SsrA-binding protein, the bacterial partner of tmRNA in rescuing stalled ribosomes, poses a problem of mixed chemistry. At the site considered here, exposed leucines and phenylalanines lie among lysines, arginines and stretches of accessible backbone. A binder has to cover the greasy parts while leaving the polar groups beside them with a partner or a route to water.

The target sequence was: MKIIATNRKAYHEYTIFENYTAGIELFGTEVKSARANGVSLDGGYASVNAGQVYLHEINIAPYHSGNIFNHEPKRRRRLLLTKDEIKRLYGKVRERGYTLIPLKFFFSDRGFAKVELALCKGKKTIDKREELKRRAMERQDRIEAKKRTR

The starting design, a 71-residue minibinder, was: DEAREELLSGFKQLFYFAKENGIDELDAISKAIIRKGFDILKDSEELKELRKENPEFFDELREQLKKEEEQ

A model of the two together, with the target as the first chain:
């Protein structure tokens, strides 16, 4: 397994409930670009549509080495999942608050591009409470520090 | 030639997906890609090598999809 990209921001912004490993359909130029670390998962999400799962808004950089045909960097891409996985994802994304987020882009031991998807919910309410608590603690520390300064 | 390379890449991924999860896990789109691959790539070195590594499954997949298409 060779990890090409990780969505670290997602781990901080979401509560992850389930992980799925999906195949991804790529053009030949996209495979070449991905092997050269040309993948960004920032802003990526997946949707379930008409019995298919599609990955949106990830960036695979153009591959420039003499190729006349090149891909659109942010084109929609089809993901490969089992029927049971697709049915489960379809049922879950219809529930309020669930989102499908790509966590990792990697190559398997057989050399196929894979995406780790997460079924997630946002952490907004919890993150806000903890952030407010942290700011209060930092304010207290500043008050104590100023008390020592002349 | 770019279309051929793309077809080969998609074919091989779906081939191993079916081997790992079962032929019945392939949807209509995936089966169409595999059928196209069997037709267009039939004399290719890549498919010869794939069959050599997976002789029983290769033949099973080809026969099952051929049978389903004839319905």
């Amino acid at each position: 397994m060779k990890i090409i990209a990780t969505n670290r921001k997602a781990y901080h912004e979401y509560t992850i409930f389930e992980n799925y490993t999906a195949g991804i359909e790529l053009f030949g130029t996209e495979v070449k670009s991905a092997r050269a670390n040309g993948v960004s998962l920032d802003g990526g999400y997946a949707s379930v549509n008409a019995g298919q799962v599609y990955l949106h808004e990830i960036n695979i950089a153009p591959y420039h080495s003499g190729n006349i045909f090149n891909h659109e960097p942010k084109r929609r891409r089809r993901l490969l999942l089992t029927k049971d996985e697709i049915k489960r994802l379809y049922g879950k994304v219809r529930e309020r608050g669930y989102t499908l987020i790509p966590l990792k882009f990697f190559f398997s031991d057989r050399g196929f591009a894979k995406v780790e998807l997460a079924l997630c919910k946002g952490k907004k309410t919890i993150d806000k409470r903890e952030e407010l608590k942290r700011r209060a603690m930092e304010r207290q520390d500043r008050i104590e520090a100023k008390k020592r300064t002349r | 030639d770019e279309a051929r390379e793309e077809l080969l890449s998609g074919f091989k991924q779906l081939f191993y997906f079916a081997k790992e999860n079962g032929i019945d896990e392939l949807d209509a789109i995936s089966k169409a890609i595999i059928r196209k691959g069997f037709d267009i790539l039939k004399d290719s070195e890549e498919l010869k090598e794939l069959r050599k590594e997976n002789p029983e499954f290769f033949d099973e997949l080809r026969e099952q999809l051929k049978k389903e298409e004839e319905q």

All structures and outcomes here were computed, so experiments might tell a different story.

In the starting model, the binder's first helix ran across the target's F69, F27, F112 and L80. The loop after it lay against the target's T82 and K83, and the start of the second helix met the target's R78. Each variant was made from the best design so far, called the parent, and compared with it.

## Variant 1: Q13W

Q13W, in the first helix, was predicted to bind far worse than the starting design. The glutamine had hydrogen-bonded to the backbone of the target's I24 while resting against L80 and F112. With tryptophan, the binder could not be placed reliably. The rigid double ring was probably too bulky for a spot that held a slender, polar side chain.

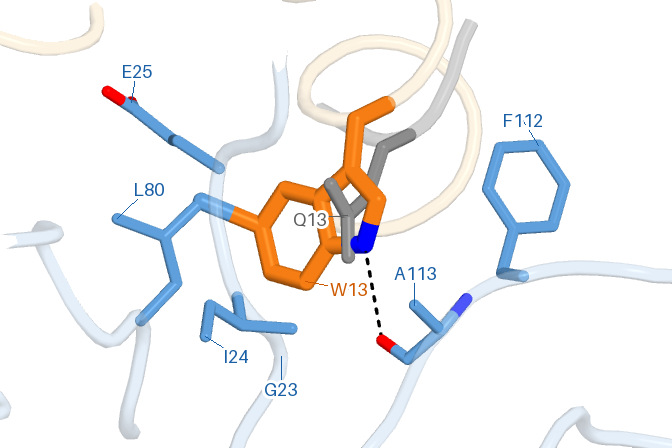
Q13W, with the old side chain in gray, the new one in orange, and target residues including I24, L80 and F112 in blue. Here and below, any dashes link polar atoms that lie close in one sampled model; the discussion ignores those that don't recur across predictions.

## Variant 2: F17R/I29V

Combining F17R in the first helix with I29V in the second gave a variant that ranked far worse. F17 had covered the target's L80 and L81, and I29 had leaned on its R78. No dependable binding arrangement emerged afterward. Pressing a charge against leucines is a plausible cause, though the shorter valine may also have contributed.

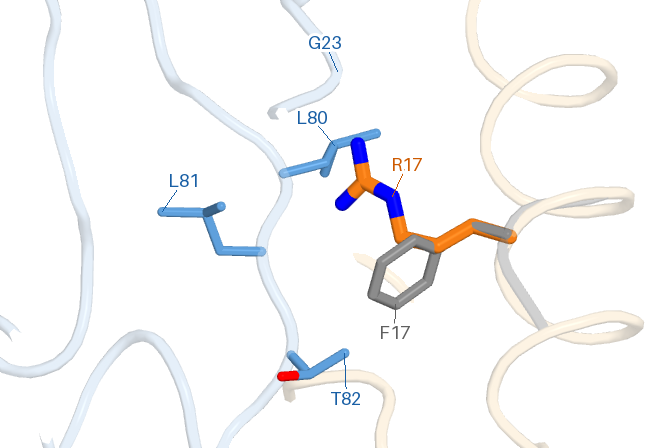
F17R overlaid on the parent's pose, near the target's L80, L81 and T82.

## Variant 3: S30V

The second-helix replacement S30V scored far below the parent. The serine hydroxyl had formed a hydrogen bond with the target's R78, and the variant had no well-defined position on the target. Valine cannot make that bond and adds a branch close to the backbone, either of which could have mattered.

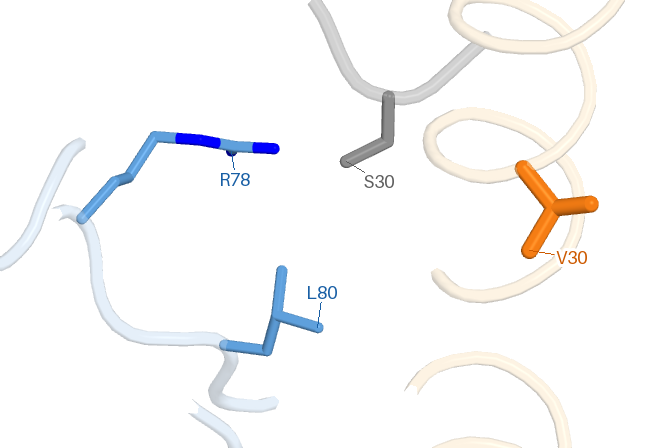
S30V superimposed on the parent's pose, beside the target's R78 and L80.

## Variant 4: K12D/E25Y

K12D in the first helix and E25Y in the loop were together expected to hurt badly. K12 had lain against the target's F112, while the binder's E25 had touched T82 and K83 and hydrogen-bonded to the K83 backbone. The variant's placement was uncertain. Aspartate lacks lysine's long carbon chain, and tyrosine may have been unable to reproduce the backbone bond, but the effects could not be separated.

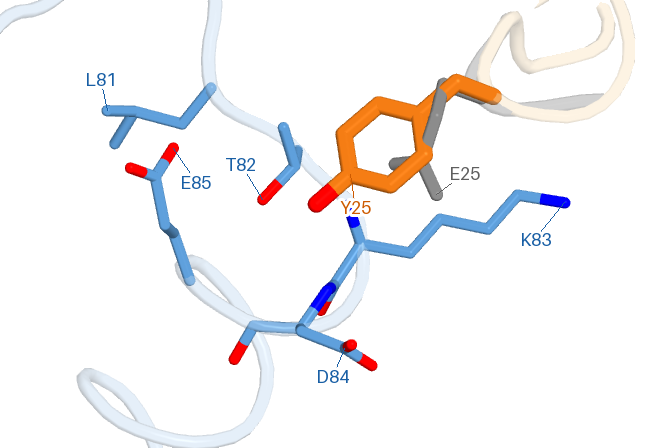
E25Y laid over the parent's pose, with the target's L81 through E85.

## Variant 5: L14I/Y16F

The first-helix pair L14I/Y16F ranked better and became the new parent. Both positions kept their partners on the target: L80 for I14, and R110 and F112 for F16. Elsewhere, the binder's S9 gained a hydrogen bond to the backbone of the target's L26, and its Q13 drew away from L80.

Moving a methyl branch and removing a hydroxyl are conservative changes that preserve hydrophobic surface. They may have let the helix settle a little differently, although this variant could not show which was responsible.

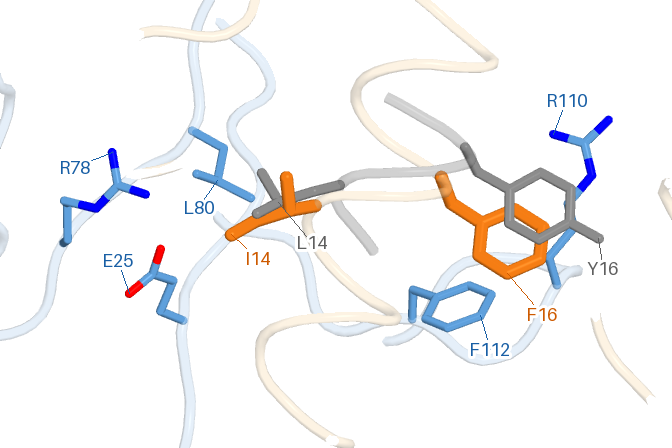
L14I and Y16F, with target residues including L80, R110 and F112.

## Variant 6: K12Q/D27N

With K12Q in the first helix and D27N in the loop, the binder was predicted to bind far worse. In the parent, K12 touched the target's F112, and D27 made a hydrogen bond to its Q52 and a salt bridge to its R78. The variant yielded no trustworthy complex. Asparagine has nearly the shape of aspartate without the charge, which makes the salt bridge a natural suspect, though K12Q could have shared the blame.

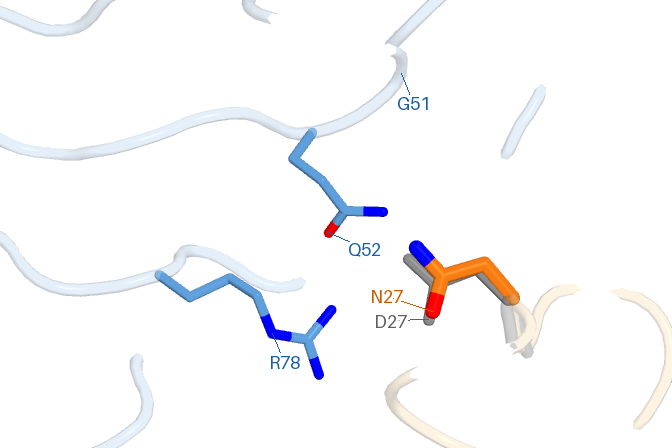
D27N overlaid on the parent's pose, near the target's G51, Q52 and R78.

## Variant 7: A28E

A28E, at the start of the second helix, ranked far worse. The alanine had made no lasting contact with the target, yet the variant could not be positioned with confidence. Interface contacts did not explain this. A larger, charged side chain might have disturbed the binder's own fold next to the loop.

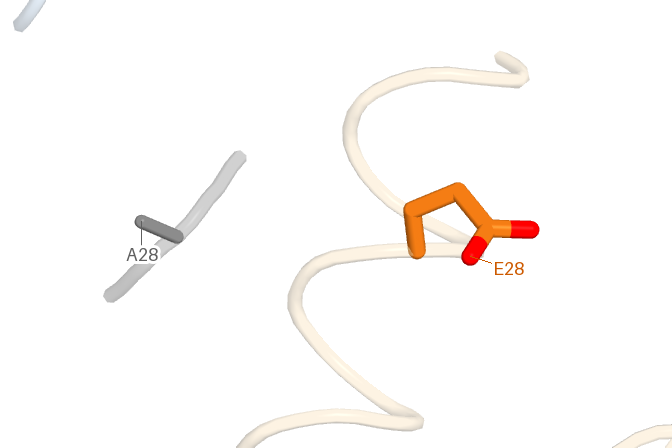
A28E superimposed on the parent's pose, with no target residue close enough to draw.

## Variant 8: K12M

K12M, in the first helix, scored about level with the parent and was not kept. Methionine rested on the target's F112 just as lysine had. Both offer a long, flexible chain to an aromatic ring, so lysine's positive charge appeared to be dispensable.

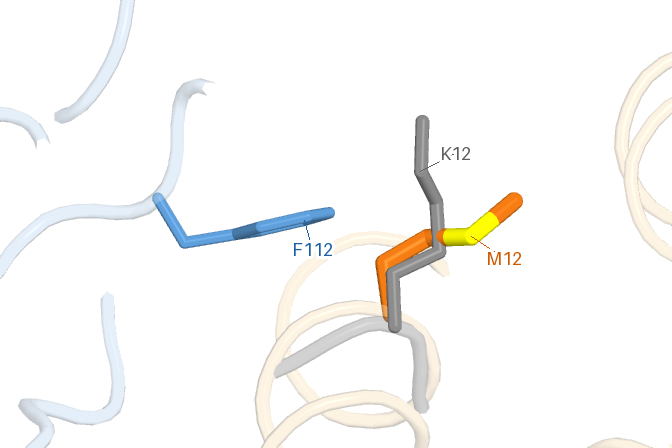
K12M beside the target's F112.

## Variant 9: G10I/K12M

Pairing G10I with K12M, both in the first helix, was expected to help, and both replacements were carried forward. Glycine had made no consistent contact, whereas isoleucine reached the target's E25 and F27. M12 now only grazed the target's F112, and the binder's Q13 lost touch with that ring.

Because K12M alone had made little difference in the same parent, G10I was the likely source of the gain. Its hydrophobic side chain presumably filled space that glycine had left empty, and replacing glycine may also have steadied the helix.

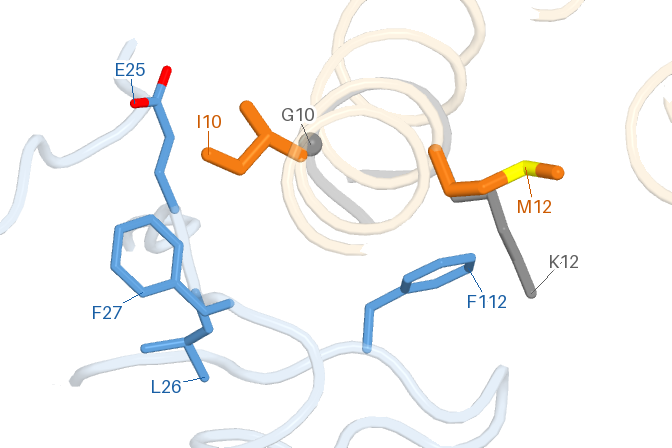
G10I and K12M, with the target's E25, L26, F27 and F112.

## Variant 10: Q13M/I14M

The neighboring first-helix replacements Q13M/I14M scored far below the parent. Q13, which by then hydrogen-bonded to the backbone of the target's L26, gave way to a methionine lying against G23, I24, L80 and F112. Position 14 switched from the target's L80 to its E25.

Farther along the binder, S9 lost its own bond to L26, and both S9 and I10 came off the target's F27, although E2 gained a hydrogen bond to the target's N67. The methionines seemed to have found local contacts at the expense of how the whole helix sat.

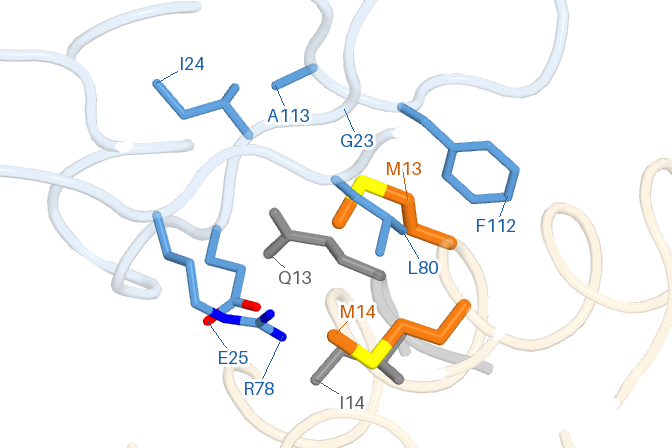
Q13M and I14M among target residues including I24, E25, L80 and F112.

## Variant 11: D24N/D27P

In the loop, D24N/D27P was predicted to bind far worse. Position 24 kept its hydrogen bond to the target's K83, which came from the binder's backbone and so needed no particular side chain. Proline at 27 still touched the target's Q52, but the hydrogen bond to it and the salt bridge to R78 were gone. Both variants that removed D27 had now fared badly, suggesting that its carboxylate mattered, though neither changed it alone.

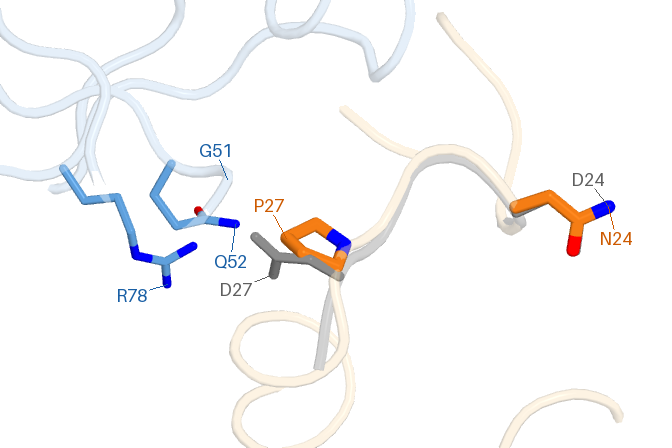
D24N and D27P, with the target's G51, Q52 and R78.

## Variant 12: K19L

K19L, late in the first helix, scored above the parent and was kept. Lysine had had no regular partner on the target, and leucine merely brushed R110. So faint a contact hardly explained the gain. Removing a positive charge near the target's arginine may have eased repulsion, or leucine may have stabilized the helix.

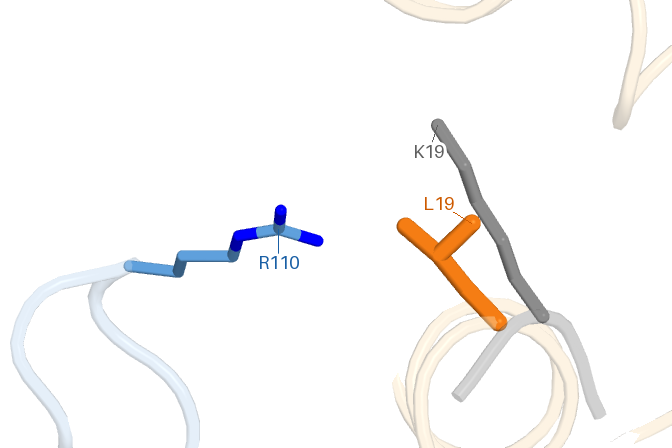
K19L near the target's R110.

## Variant 13: E6N

E6N, early in the first helix, was predicted to bind better and joined the parent. Asparagine lay against the target's F27, as glutamate had, so the contacts offered no clear reason. A shorter, neutral side chain may have been easier to accommodate beside that ring, since partly shielding a charge from water is costly.

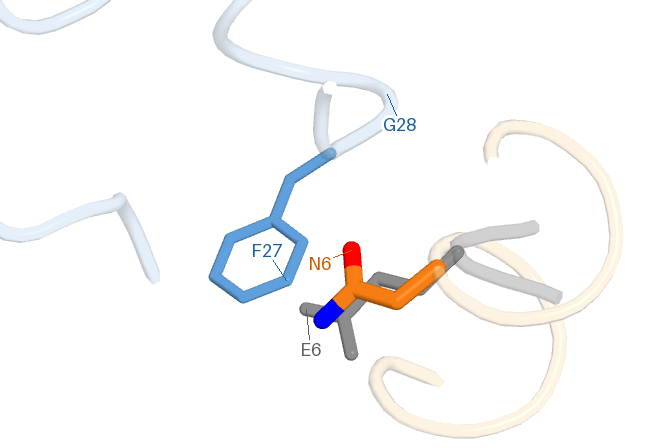
E6N next to the target's F27 and G28.

## Variant 14: N6F/Q13W

N6F/Q13W put aromatic side chains at separate points on the first helix and ranked far worse. In the parent, N6 touched the target's F27 and Q13 was back against its F112, but the variant found no convincing way to sit on the target. Q13W alone had done the same to the starting design, so it may have been enough here. Little could be learned about phenylalanine at position 6.

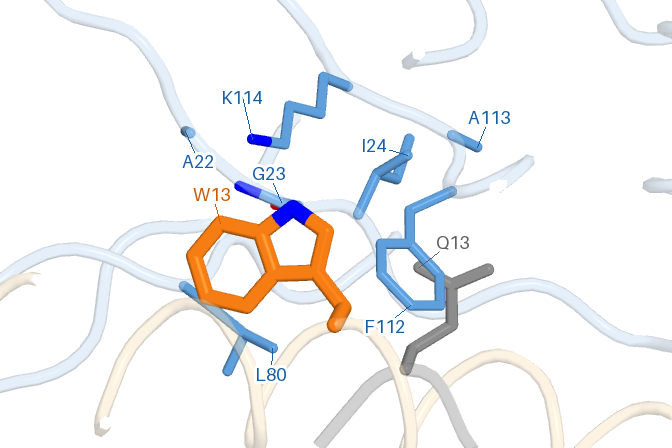
Q13W amid target residues including I24, L80, F112 and K114.

## Variant 15: N21H/S30Q

N21H at the end of the first helix, together with S30Q in the second, was expected to hurt. Histidine kept asparagine's contact with the target's T82. Glutamine rested on the target's R78 and L80 but did not reproduce serine's hydrogen bond to R78. Meanwhile, the binder's I14 shifted from the target's L80 to its E25, and I29 lost contact with the target's Q52.

Taken with S30V, this suggested that position 30 suited a small hydrogen-bonding group. The longer glutamine may have crowded I14 away, though an effect of N21H could not be excluded.

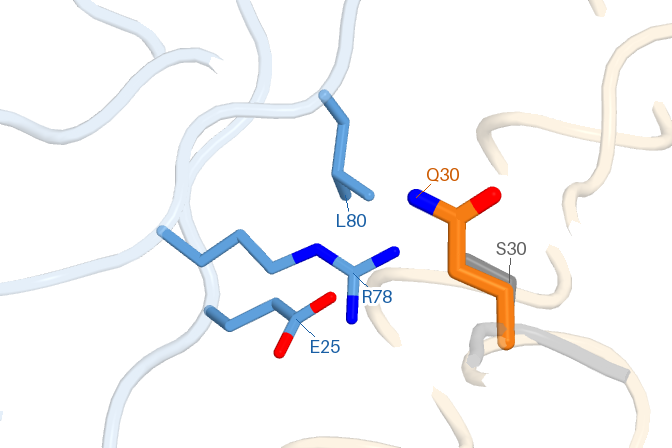
S30Q with the target's E25, R78 and L80.

## Variant 16: N6E/I14L

N6E/I14L restored two starting residues in the first helix and scored far below the parent. E6 touched the target's F69 as well as F27, and L14 stayed on its L80. The binder's S9 and Q13 even gained hydrogen bonds to the target's backbone, at G28 and L26 respectively.

These contacts did not account for the drop, a reminder that a busier interface need not rank better. The result did agree with the earlier preference for asparagine at position 6, and it left room for a contribution from isoleucine at 14.

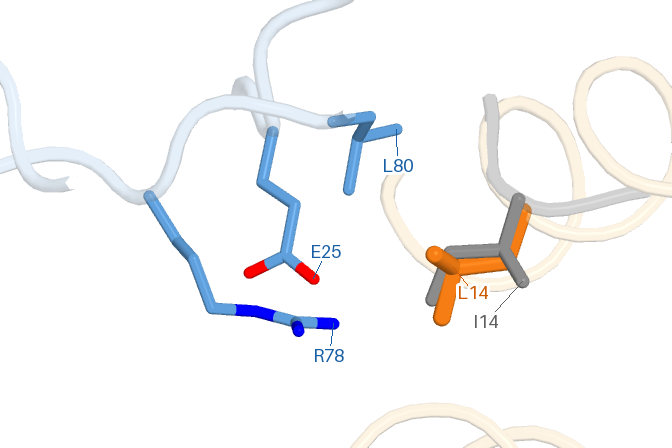
I14L near the target's E25, R78 and L80.

## Variant 17: F16Y

F16Y, another first-helix reversion, ranked about the same, and the parent kept its phenylalanine. Either ring lay against the target's F112, so the hydroxyl seemed unimportant. This hinted that L14I had driven the gain from L14I/Y16F, although the surrounding sequence had changed since then.

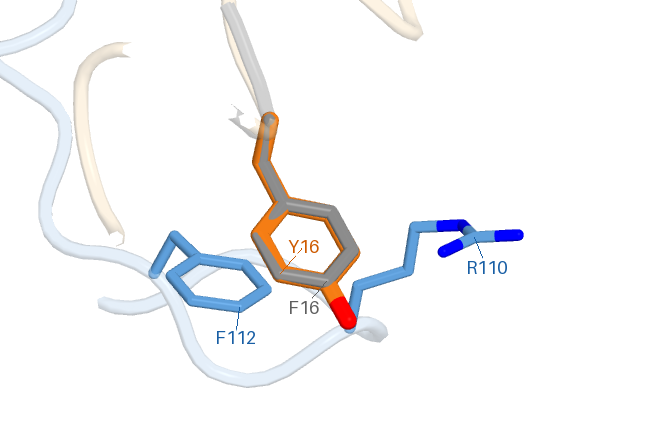
F16Y beside the target's R110 and F112.

## Variant 18: E2I/S9W

The first-helix pair E2I/S9W was predicted to bind worse. Isoleucine preserved the contact with the target's F69. Serine had hydrogen-bonded to the target's L26 backbone and touched F27, whereas tryptophan lay on G28 and V31. A new salt bridge also joined the binder's E5 to the target's K32. The new contacts may have been a poor trade for serine's close polar fit, but E2I was never tested separately.

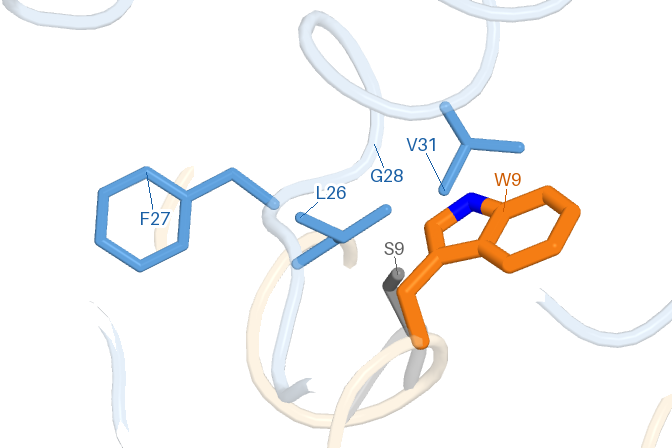
S9W with the target's L26, F27, G28 and V31.

## What this target favored

The best design was variant 13, which carried E6N/G10I/K12M/L14I/Y16F/K19L. It ranked far better than the start, and its interface was predicted with confidence.

Its sequence was: DEARENLLSIFMQIFFFALENGIDELDAISKAIIRKGFDILKDSEELKELRKENPEFFDELREQLKKEEEQ

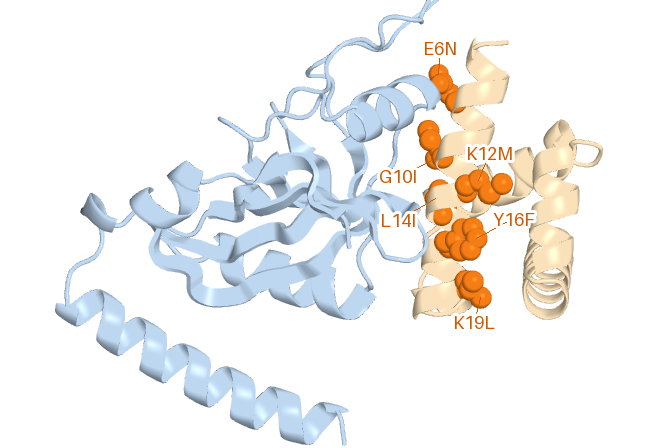
The final complex, with the target in pale blue, the binder in pale orange, and side chains that differ from the start as orange spheres.

The predictions favored a first helix that laid hydrophobic side chains over the target's exposed nonpolar ones: I10 on F27, I14 on L80, F17 on L80 and L81, and either phenylalanine or tyrosine at 16 on F112. Between them, they favored modest polar residues, with the binder's S9 bonding to the target's L26 backbone and its Q13 beside F112. At binder positions 6 and 19, neutral asparagine and leucine ranked better than the original charged residues, while position 12 accepted lysine or methionine.

The rest of the modelled interface was largely polar. The binder's E20 paired with the target's K114, its D24 and E25 hydrogen-bonded to K83, and its D27 and S30 converged on R78, with D27 also bonding to Q52. The predictions favored keeping an acid at 27 and a small hydroxyl at 30.

They disfavored tryptophan at 13, valine at 30 and glutamate at 28, each tested alone. Less directly, the paired replacements argued against a charge at 17, bulky rings at 9 or 25, and methionines at 13 and 14 together. Overall, the predictions favored filling unused hydrophobic space while preserving the close polar contacts around the target's L26, R78 and K83.